# Side-chain replacements in a minibinder for a Gilvimarinus antitoxin domain

The target was the antitoxin Xre/MbcA/ParS-like toxin-binding domain-containing protein from Gilvimarinus.

Target sequence: MNRAAENILTRWGISPSDQRLILGVPESENAYEEKGEYIIAIDDALKRLFENPKNIDQFMTMKNYNPPFCGLRPIDLLLSGDIRDFKKAWLAINAVARGHL

Starting binder sequence: MSDEFEVEKIIKIFREDIEYFKEKGKESKKKELVKLFLFQFAGLKNIEEILDKAEEKIDEEYLEKFKEVKEALLELVKK

The predicted pose of the binder on its target:
């Protein structure tokens, strides 16, 4: 079980039921852990972007009008539970954190 | 209606960031607000109109800093 990722989702204000949609169940061991690593990486990137914890913790639940989010909340991309969507979200956020935008 | 939502959200984010740093005895960082707005809102085709509407509504105590952030953001959005 990836408790670090669950703690991050809770800090972002994600309900327990949505956390299950995002991460799946621990019994799907590889998928669960890989998704958790993406969550941790996203949080690390957000902490590099922002000093104010309100801006860090609210980012994933605020509507984002840039690709790939296109008017959805970044967390909505993760609700699919598809690892490819986790990668899309991470790539977008990490690119900004590295100063590419 | 969707413009009004974005206008109110921008005002709220701006005010809360200013107040967060004020409680810490610090000045809010223009760069953080510019990054936040850029990353979330730069994809809106009418972002300048939305920022102008937010400027009209924001409390006077925040107005000068808001203008600075708006100016910096629009420079980055323009190509």
């Amino acid at each position: 079980m990836n408790r670090a990722a669950e703690n991050i989702l809770t800090r972002w204000g994600i309900s327990p039921s949505d956390q299950r949609l995002i991460l799946g169940v621990p019994e799907s061991e590889n998928a669960y852990e890989e998704k958790g690593e993406y969550i941790i990486a996203i949080d690390d990137a957000l902490k590099r972007l922002f000093e104010n914890p309100k801006n860090i913790d609210q980012f994933m639940t605020m509507k984002n009008y840039n690709p790939p989010f296109c008017g959805l909340r970044p967390i909505d991309l993760l609700l699919s539970g598809d690892i490819r969507d986790f990668k899309k979200a991470w790539l977008a956020i990490n690119a900004v954190a590295r100063g590419h935008l | 209606m969707s413009d009004e939502f974005e206008v109110e959200k921008i005002i709220k984010i701006f005010r809360e960031d200013i107040e967060y740093f004020k409680e810490k005895g610090k000045e809010s960082k223009k760069k953080e607000l510019v990054k936040l707005f850029l990353f979330q809102f730069a994809g809106l085709k009418n972002i300048e109109e939305i920022l102008d509407k937010a400027e009209e509504k924001i409390d006077e105590e925040y107005l000068e800093k808001f203008k600075e952030v708006k100016e910096a953001l629009l420079e980055l959005v323009k190509k």

Nothing was measured here; every structure and outcome was a computed prediction.

## Step 1. Y20Q/K35F

In the starting binder, Y20 of helix 1 lay against target N52 and P53, while K35 of helix 2 rested on target L49 and hydrogen-bonded to its backbone. With Y20Q/K35F applied, predicted binding was greatly reduced, and the starting design remained the current lead. The variant could not be placed reliably on the target. Losing either the aromatic ring or the lysine's hydrogen bond may have been responsible.

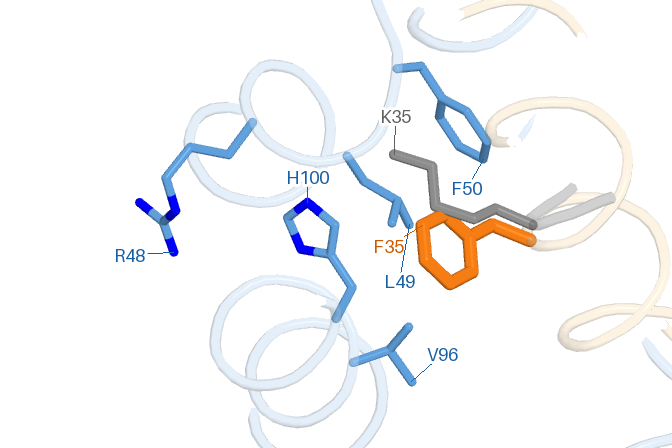
K35F beside target R48, L49, F50, V96 and H100, with the old side chain gray, the new one orange and target residues blue. The close-ups each come from a single predicted structure, whose polar contacts are dashed; some don't hold up in repeat predictions, and the text doesn't count them.

## Step 2. K29L

Binder K29, in helix 2, formed a salt bridge with target E51. K29L seemed to help binding in the prediction and was carried forward. The leucine made no lasting contact, and binder K26 also lost its salt bridge to E51. However, binder Y20 gained a hydrogen bond to the E51 backbone, and binder E16 reached target K54 and Q58. The benefit was probably indirect, and the exposed charge pairs were evidently dispensable.

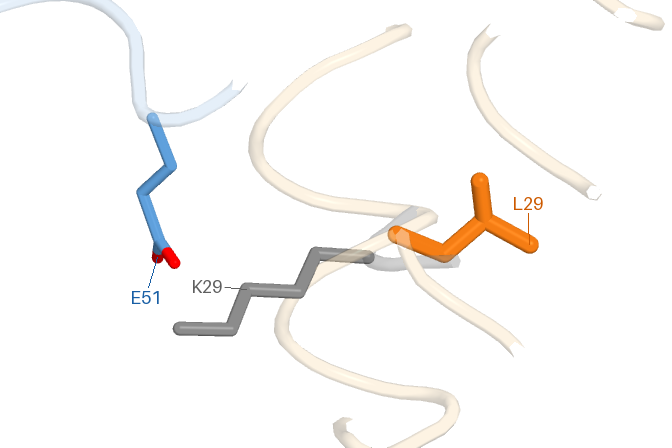
K29L near target E51.

## Step 3. F21Y/K35I

Binder F21, in helix 1, touched target E51, and K35 held the backbone of target L49. For the F21Y/K35I variant, predicted affinity declined, and the current lead stood. The tyrosine lay against target N52 and the isoleucine against target L49 and F50, while binder E16 lost its contacts. An isoleucine side chain cannot donate a hydrogen bond, a plausible cost here, although the tyrosine may have contributed.

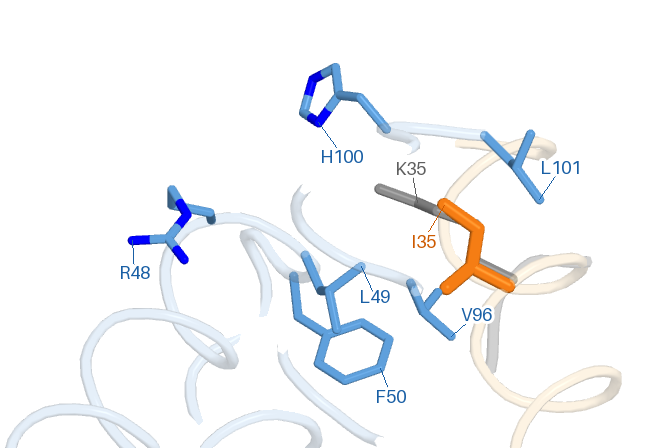
K35I among target R48, L49, F50, V96, H100 and L101.

## Step 4. F21V/S28A

Binder F21 leaned on target E51, which S28 of helix 2 only grazed. The F21V/S28A variant was predicted to associate much less readily than the current lead and was discarded. Neither smaller residue kept a stable contact, and a new salt bridge between binder E16 and target K54 did not compensate. The pair probably left the target loop around E51 poorly covered.

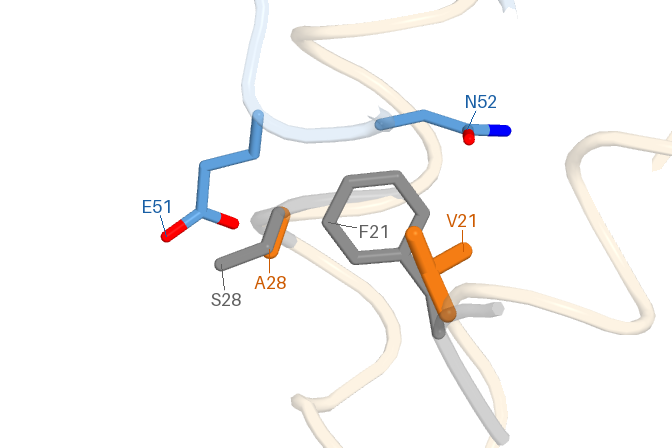
F21V/S28A near target E51 and N52.

## Step 5. K9Q

Binder K9, in helix 1, rested against target M62. With K9Q applied, modelled binding was enhanced, and the variant became the current lead. The glutamine only brushed target M62 and K63, but binder F5 settled against K63, binder Q40 hydrogen-bonded to its backbone, and binder K12 bonded to target Q58. Removing a positive charge near the target lysine may have eased this approach.

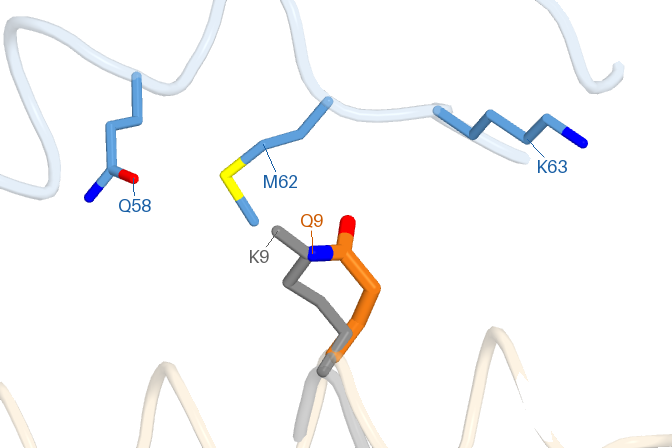
K9Q beside target Q58, M62 and K63.

## Step 6. F39L/G43S

Binder F39, in helix 2, occupied a hydrophobic pocket formed by target L49, F59, I93 and V96. In the following binder loop, G43 made a backbone hydrogen bond to target N66. F39L/G43S appeared to help predicted binding, and both replacements were kept.

The leucine exchanged target I93 for F50 and preserved the backbone bonds to target N64 and N66. The serine added a hydrogen bond to N66, as did the backbone of binder A42, and binder Q9 bonded to the backbone of target K63. This richer polar network could explain the gain, but the leucine's share was not isolated.

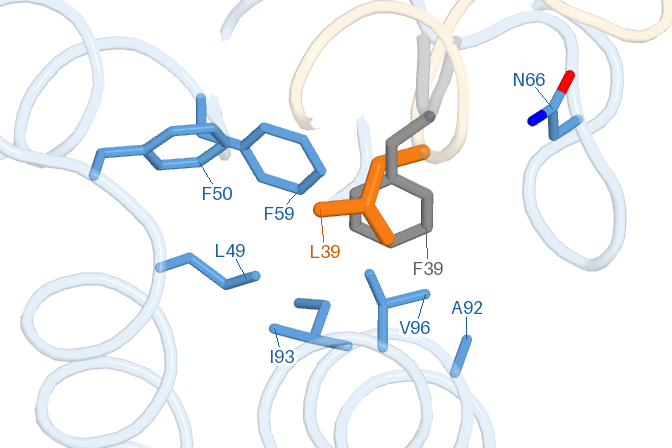
F39L among target L49, F50, F59, N66, A92, I93 and V96.

## Step 7. E6Q/D17N

In helix 1, binder E6 lay against target Y65 and hydrogen-bonded to it, while D17 bonded to target N52 and N55. For the E6Q/D17N variant, computed affinity improved, making it the current lead. Q6 stayed against Y65 without the hydrogen bond, and N17 retained both partners. No added contact explained the result, though neutral amides may have been less costly to shield from water than carboxylates.

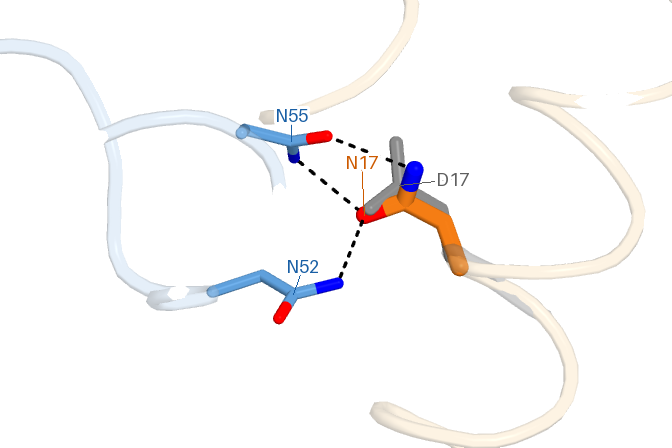
D17N facing target N52 and N55.

## Step 8. F5Q/E32D/L38Y

Binder F5, in helix 1, skimmed target K63 and Y65. In helix 2, E32 touched target F50 and hydrogen-bonded to target N55 and the backbone of E51 and N52, while L38 touched target L101 and bonded through its backbone to N66. The F5Q/E32D/L38Y variant was predicted to associate more readily than the current lead and replaced it.

Q5 gained a hydrogen bond to target K63, and D32 preserved the glutamate's network. Y38 extended to target V96, and binder L76 met target L101. Wider hydrophobic coverage may have helped, but no single replacement could be credited.

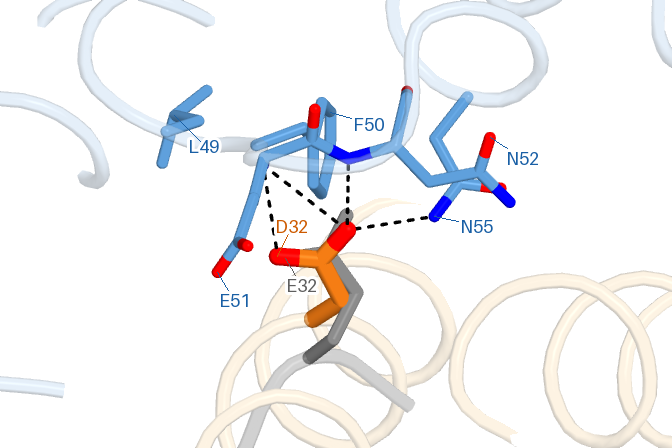
E32D beside target L49, F50, E51, N52 and N55.

## Step 9. Q6I/E23G/D32E

Binder Q6 rested on target Y65, loop residue E23 had no lasting partner, and D32 held the target loop around E51. With Q6I/E23G/D32E applied, predicted binding was maintained, and the current lead stayed. I6 and E32 kept their predecessors' contacts, G23 made none, and hydrogen bonds elsewhere were traded. Either acid length apparently suited position 32.

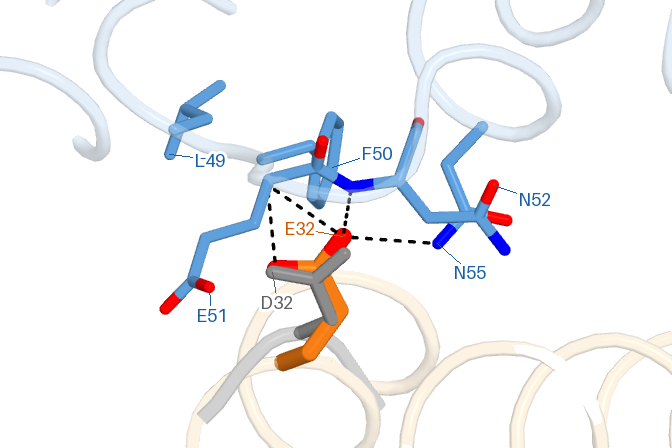
D32E beside target L49, F50, E51, N52 and N55.

## Step 10. Q5Y

Binder Q5 hydrogen-bonded to target K63. Q5Y seemed not to matter for modelled binding and was not adopted. The tyrosine gave up that bond and made only glancing contact with target Y65, suggesting that this peripheral bond contributed little.

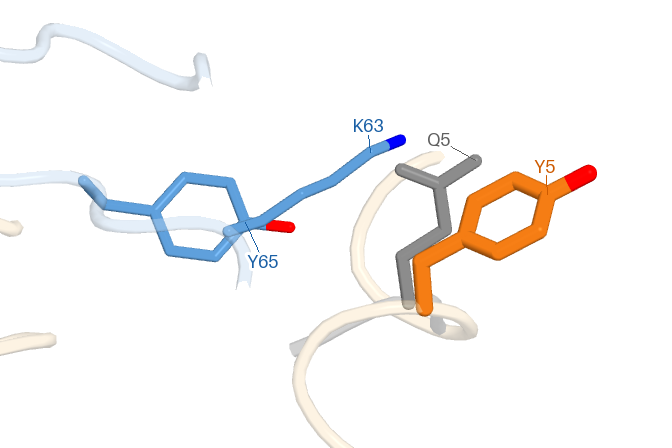
Q5Y near target K63 and Y65.

## Step 11. E16D/Y20W

Binder E16, in helix 1, hydrogen-bonded to target Q58, and Y20 covered target E51, N52 and P53. For the E16D/Y20W variant, predicted affinity held steady, leaving the current lead in place. The shorter acid lost contact, whereas the tryptophan covered the same residues as the tyrosine. A broad aromatic face seemed to serve here even without a hydroxyl.

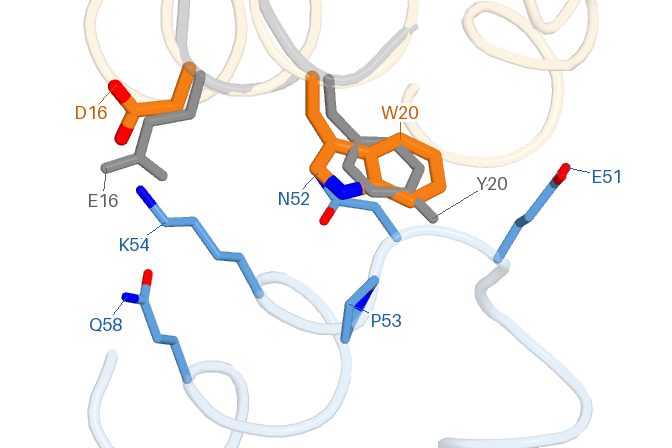
E16D/Y20W near target E51, N52, P53, K54 and Q58.

## Step 12. E16D

The replacement of binder E16, partner of target Q58, was next tried alone. The E16D variant was predicted to associate about as readily as the current lead and was not retained. This time the aspartate formed a salt bridge with target K54. Since the outcome was similar with that bridge, the Q58 bond or neither, the position probably carried little weight.

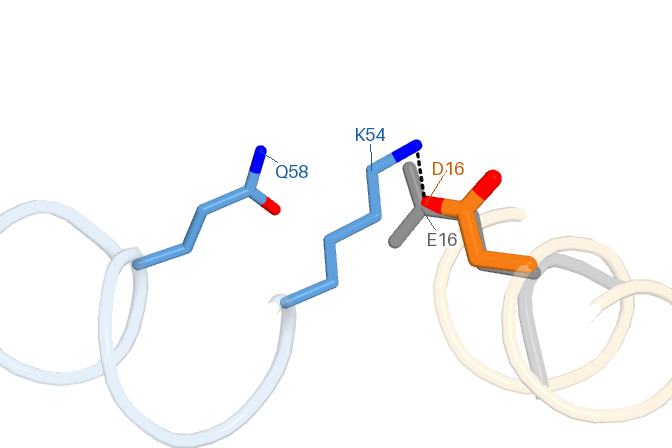
E16D near target K54 and Q58.

## Step 13. L76A

Binder L76, in helix 4, touched L101 at the target's C-terminus. With L76A applied, computed binding was maintained, and the current lead was unchanged. The alanine scarcely reached L101, so this outlying hydrophobic contact appeared optional.

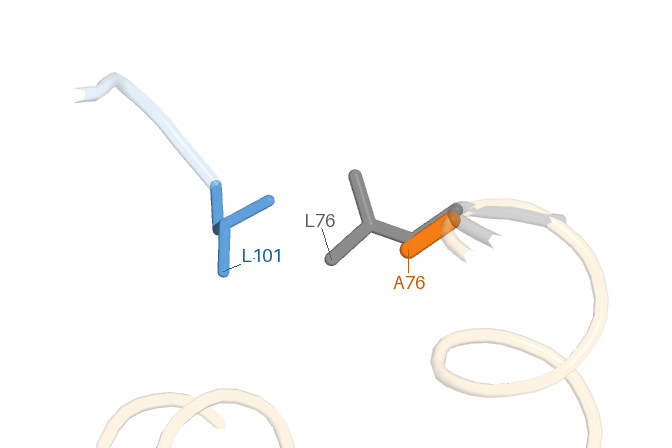
L76A near target L101.

## Step 14. L39A

Binder L39 sat against target L49, F59 and V96. L39A seemed to make little difference to predicted binding and was not kept. The alanine lost L49, and binder Y38 lost V96, but position 39 still touched F59 and V96 and made its backbone bonds to target N64 and N66. Those bonds may have mattered more than filling the pocket.

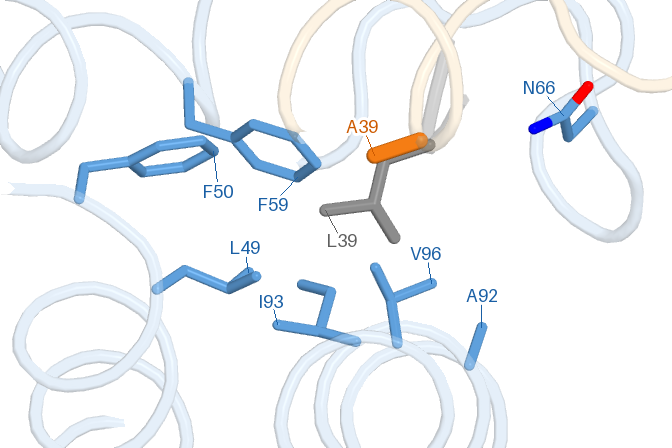
L39A among target L49, F50, F59, N66, A92, I93 and V96.

## Step 15. Y38F/L39F/L76Y

Binder Y38 touched target V96 and L101, L39 occupied the pocket, and L76 also met L101. For the Y38F/L39F/L76Y variant, predicted affinity declined sharply, and the current lead remained. F38 lost V96, F39 reached further to target A92 and I93, and Y76 stayed on L101. The larger rings may have crowded this region, but the contacts did not explain so large a loss.

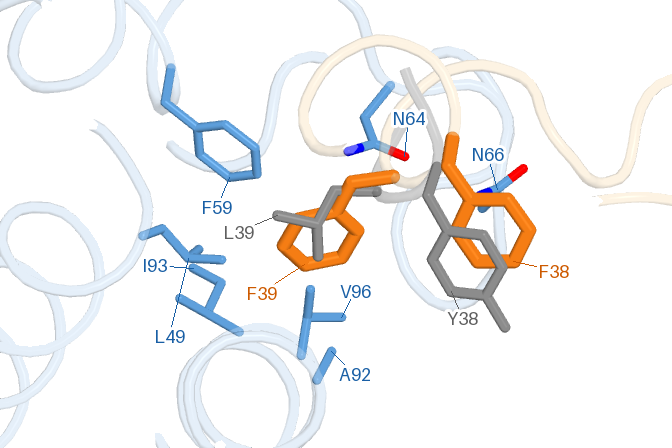
Y38F/L39F among target L49, F59, N64, N66, A92, I93 and V96.

## Step 16. L76F

Binder L76, which lay against target L101, was replaced alone. The L76F variant was predicted to associate about as readily as the current lead, which was retained. The phenylalanine kept the contact. Ring bulk at position 76 was therefore unlikely to explain step 15 by itself.

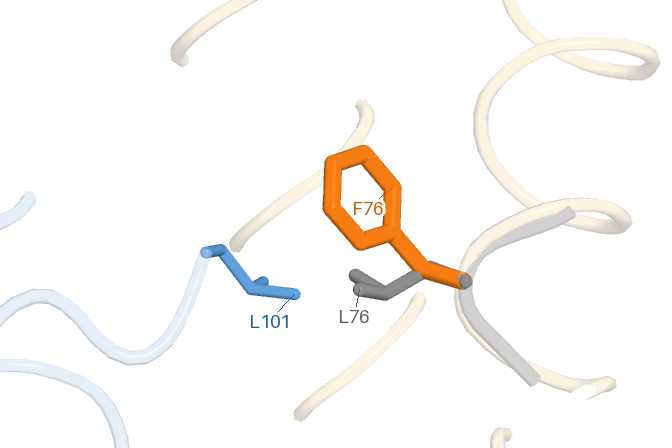
L76F beside target L101.

## Step 17. Q9W/Y20N/S28K

Binder Q9 hydrogen-bonded to the backbone of target K63, Y20 covered target E51 through P53, and S28 bonded to E51. With Q9W/Y20N/S28K applied, modelled binding was greatly reduced, and the variant was dropped.

W9 traded its hydrogen bond for contact with target M62 and Y65. N20 touched and bonded to target N52 alone, and K28 hardly reached E51. As in step 1, a large predicted loss accompanied an amide at position 20, which suggested a need for the ring, though other replacements were present both times.

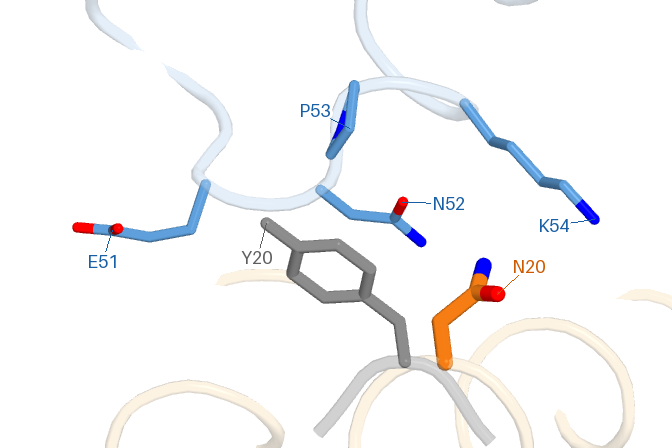
Y20N near target E51, N52, P53 and K54.

## Step 18. L39E

Binder L39 faced the nonpolar side chains of target L49, F59 and V96. L39E appeared to hurt predicted binding and was not adopted. The glutamate lost L49 but kept the other contacts and the backbone bonds. Alanine had lost the same contact without penalty, so the likelier cause was a charge buried in a hydrophobic pocket.

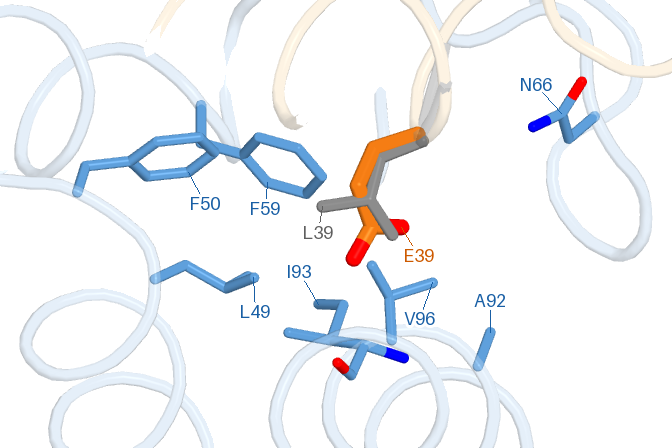
L39E among target L49, F50, F59, N66, A92, I93 and V96.

## The final design and the target's preferences

The best design was that of step 8, carrying F5Q/E6Q/K9Q/D17N/K29L/E32D/L38Y/F39L/G43S. Its interface was modelled with confidence, and its predicted binding was far better than that of the starting design.

Final binder sequence: MSDEQQVEQIIKIFRENIEYFKEKGKESLKKDLVKLFYLQFASLKNIEEILDKAEEKIDEEYLEKFKEVKEALLELVKK

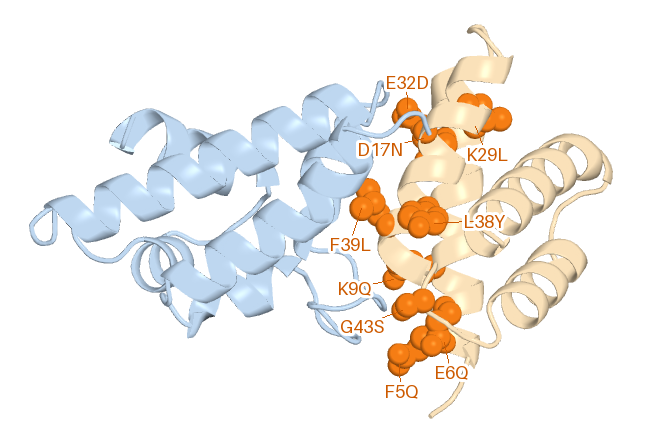
The final complex, with the target pale blue, the binder pale orange and side chains differing from the start as orange spheres.

The predictions favored a binder whose residues 38 to 43 hydrogen-bonded, largely through their backbone, to the target loop from N64 to N66, with serine at 43. Binder L36 covered target F50, F59 and M62, and binder F41 and L44 flanked target Y65, although these were never varied. Position 39 suited a small or medium nonpolar side chain, beside tyrosine at 38.

Around target L49 to N55, the favored designs had aromatic rings at binder positions 20 and 21, asparagine at 17, serine at 28, either acid at 32 and lysine at 35. Glutamine was preferred to lysine at 9, and leucine to lysine at 29. Much of this evidence came from combined replacements. Binder positions 5, 16 and 76 were tolerant, and exposed salt bridges offered little.

The predictions argued against an acid at binder position 39 and against combining Y38F, L39F and L76Y. Less certainly, they also disfavored shrinking the rings at 20 and 21 or placing a hydrophobic residue at 35.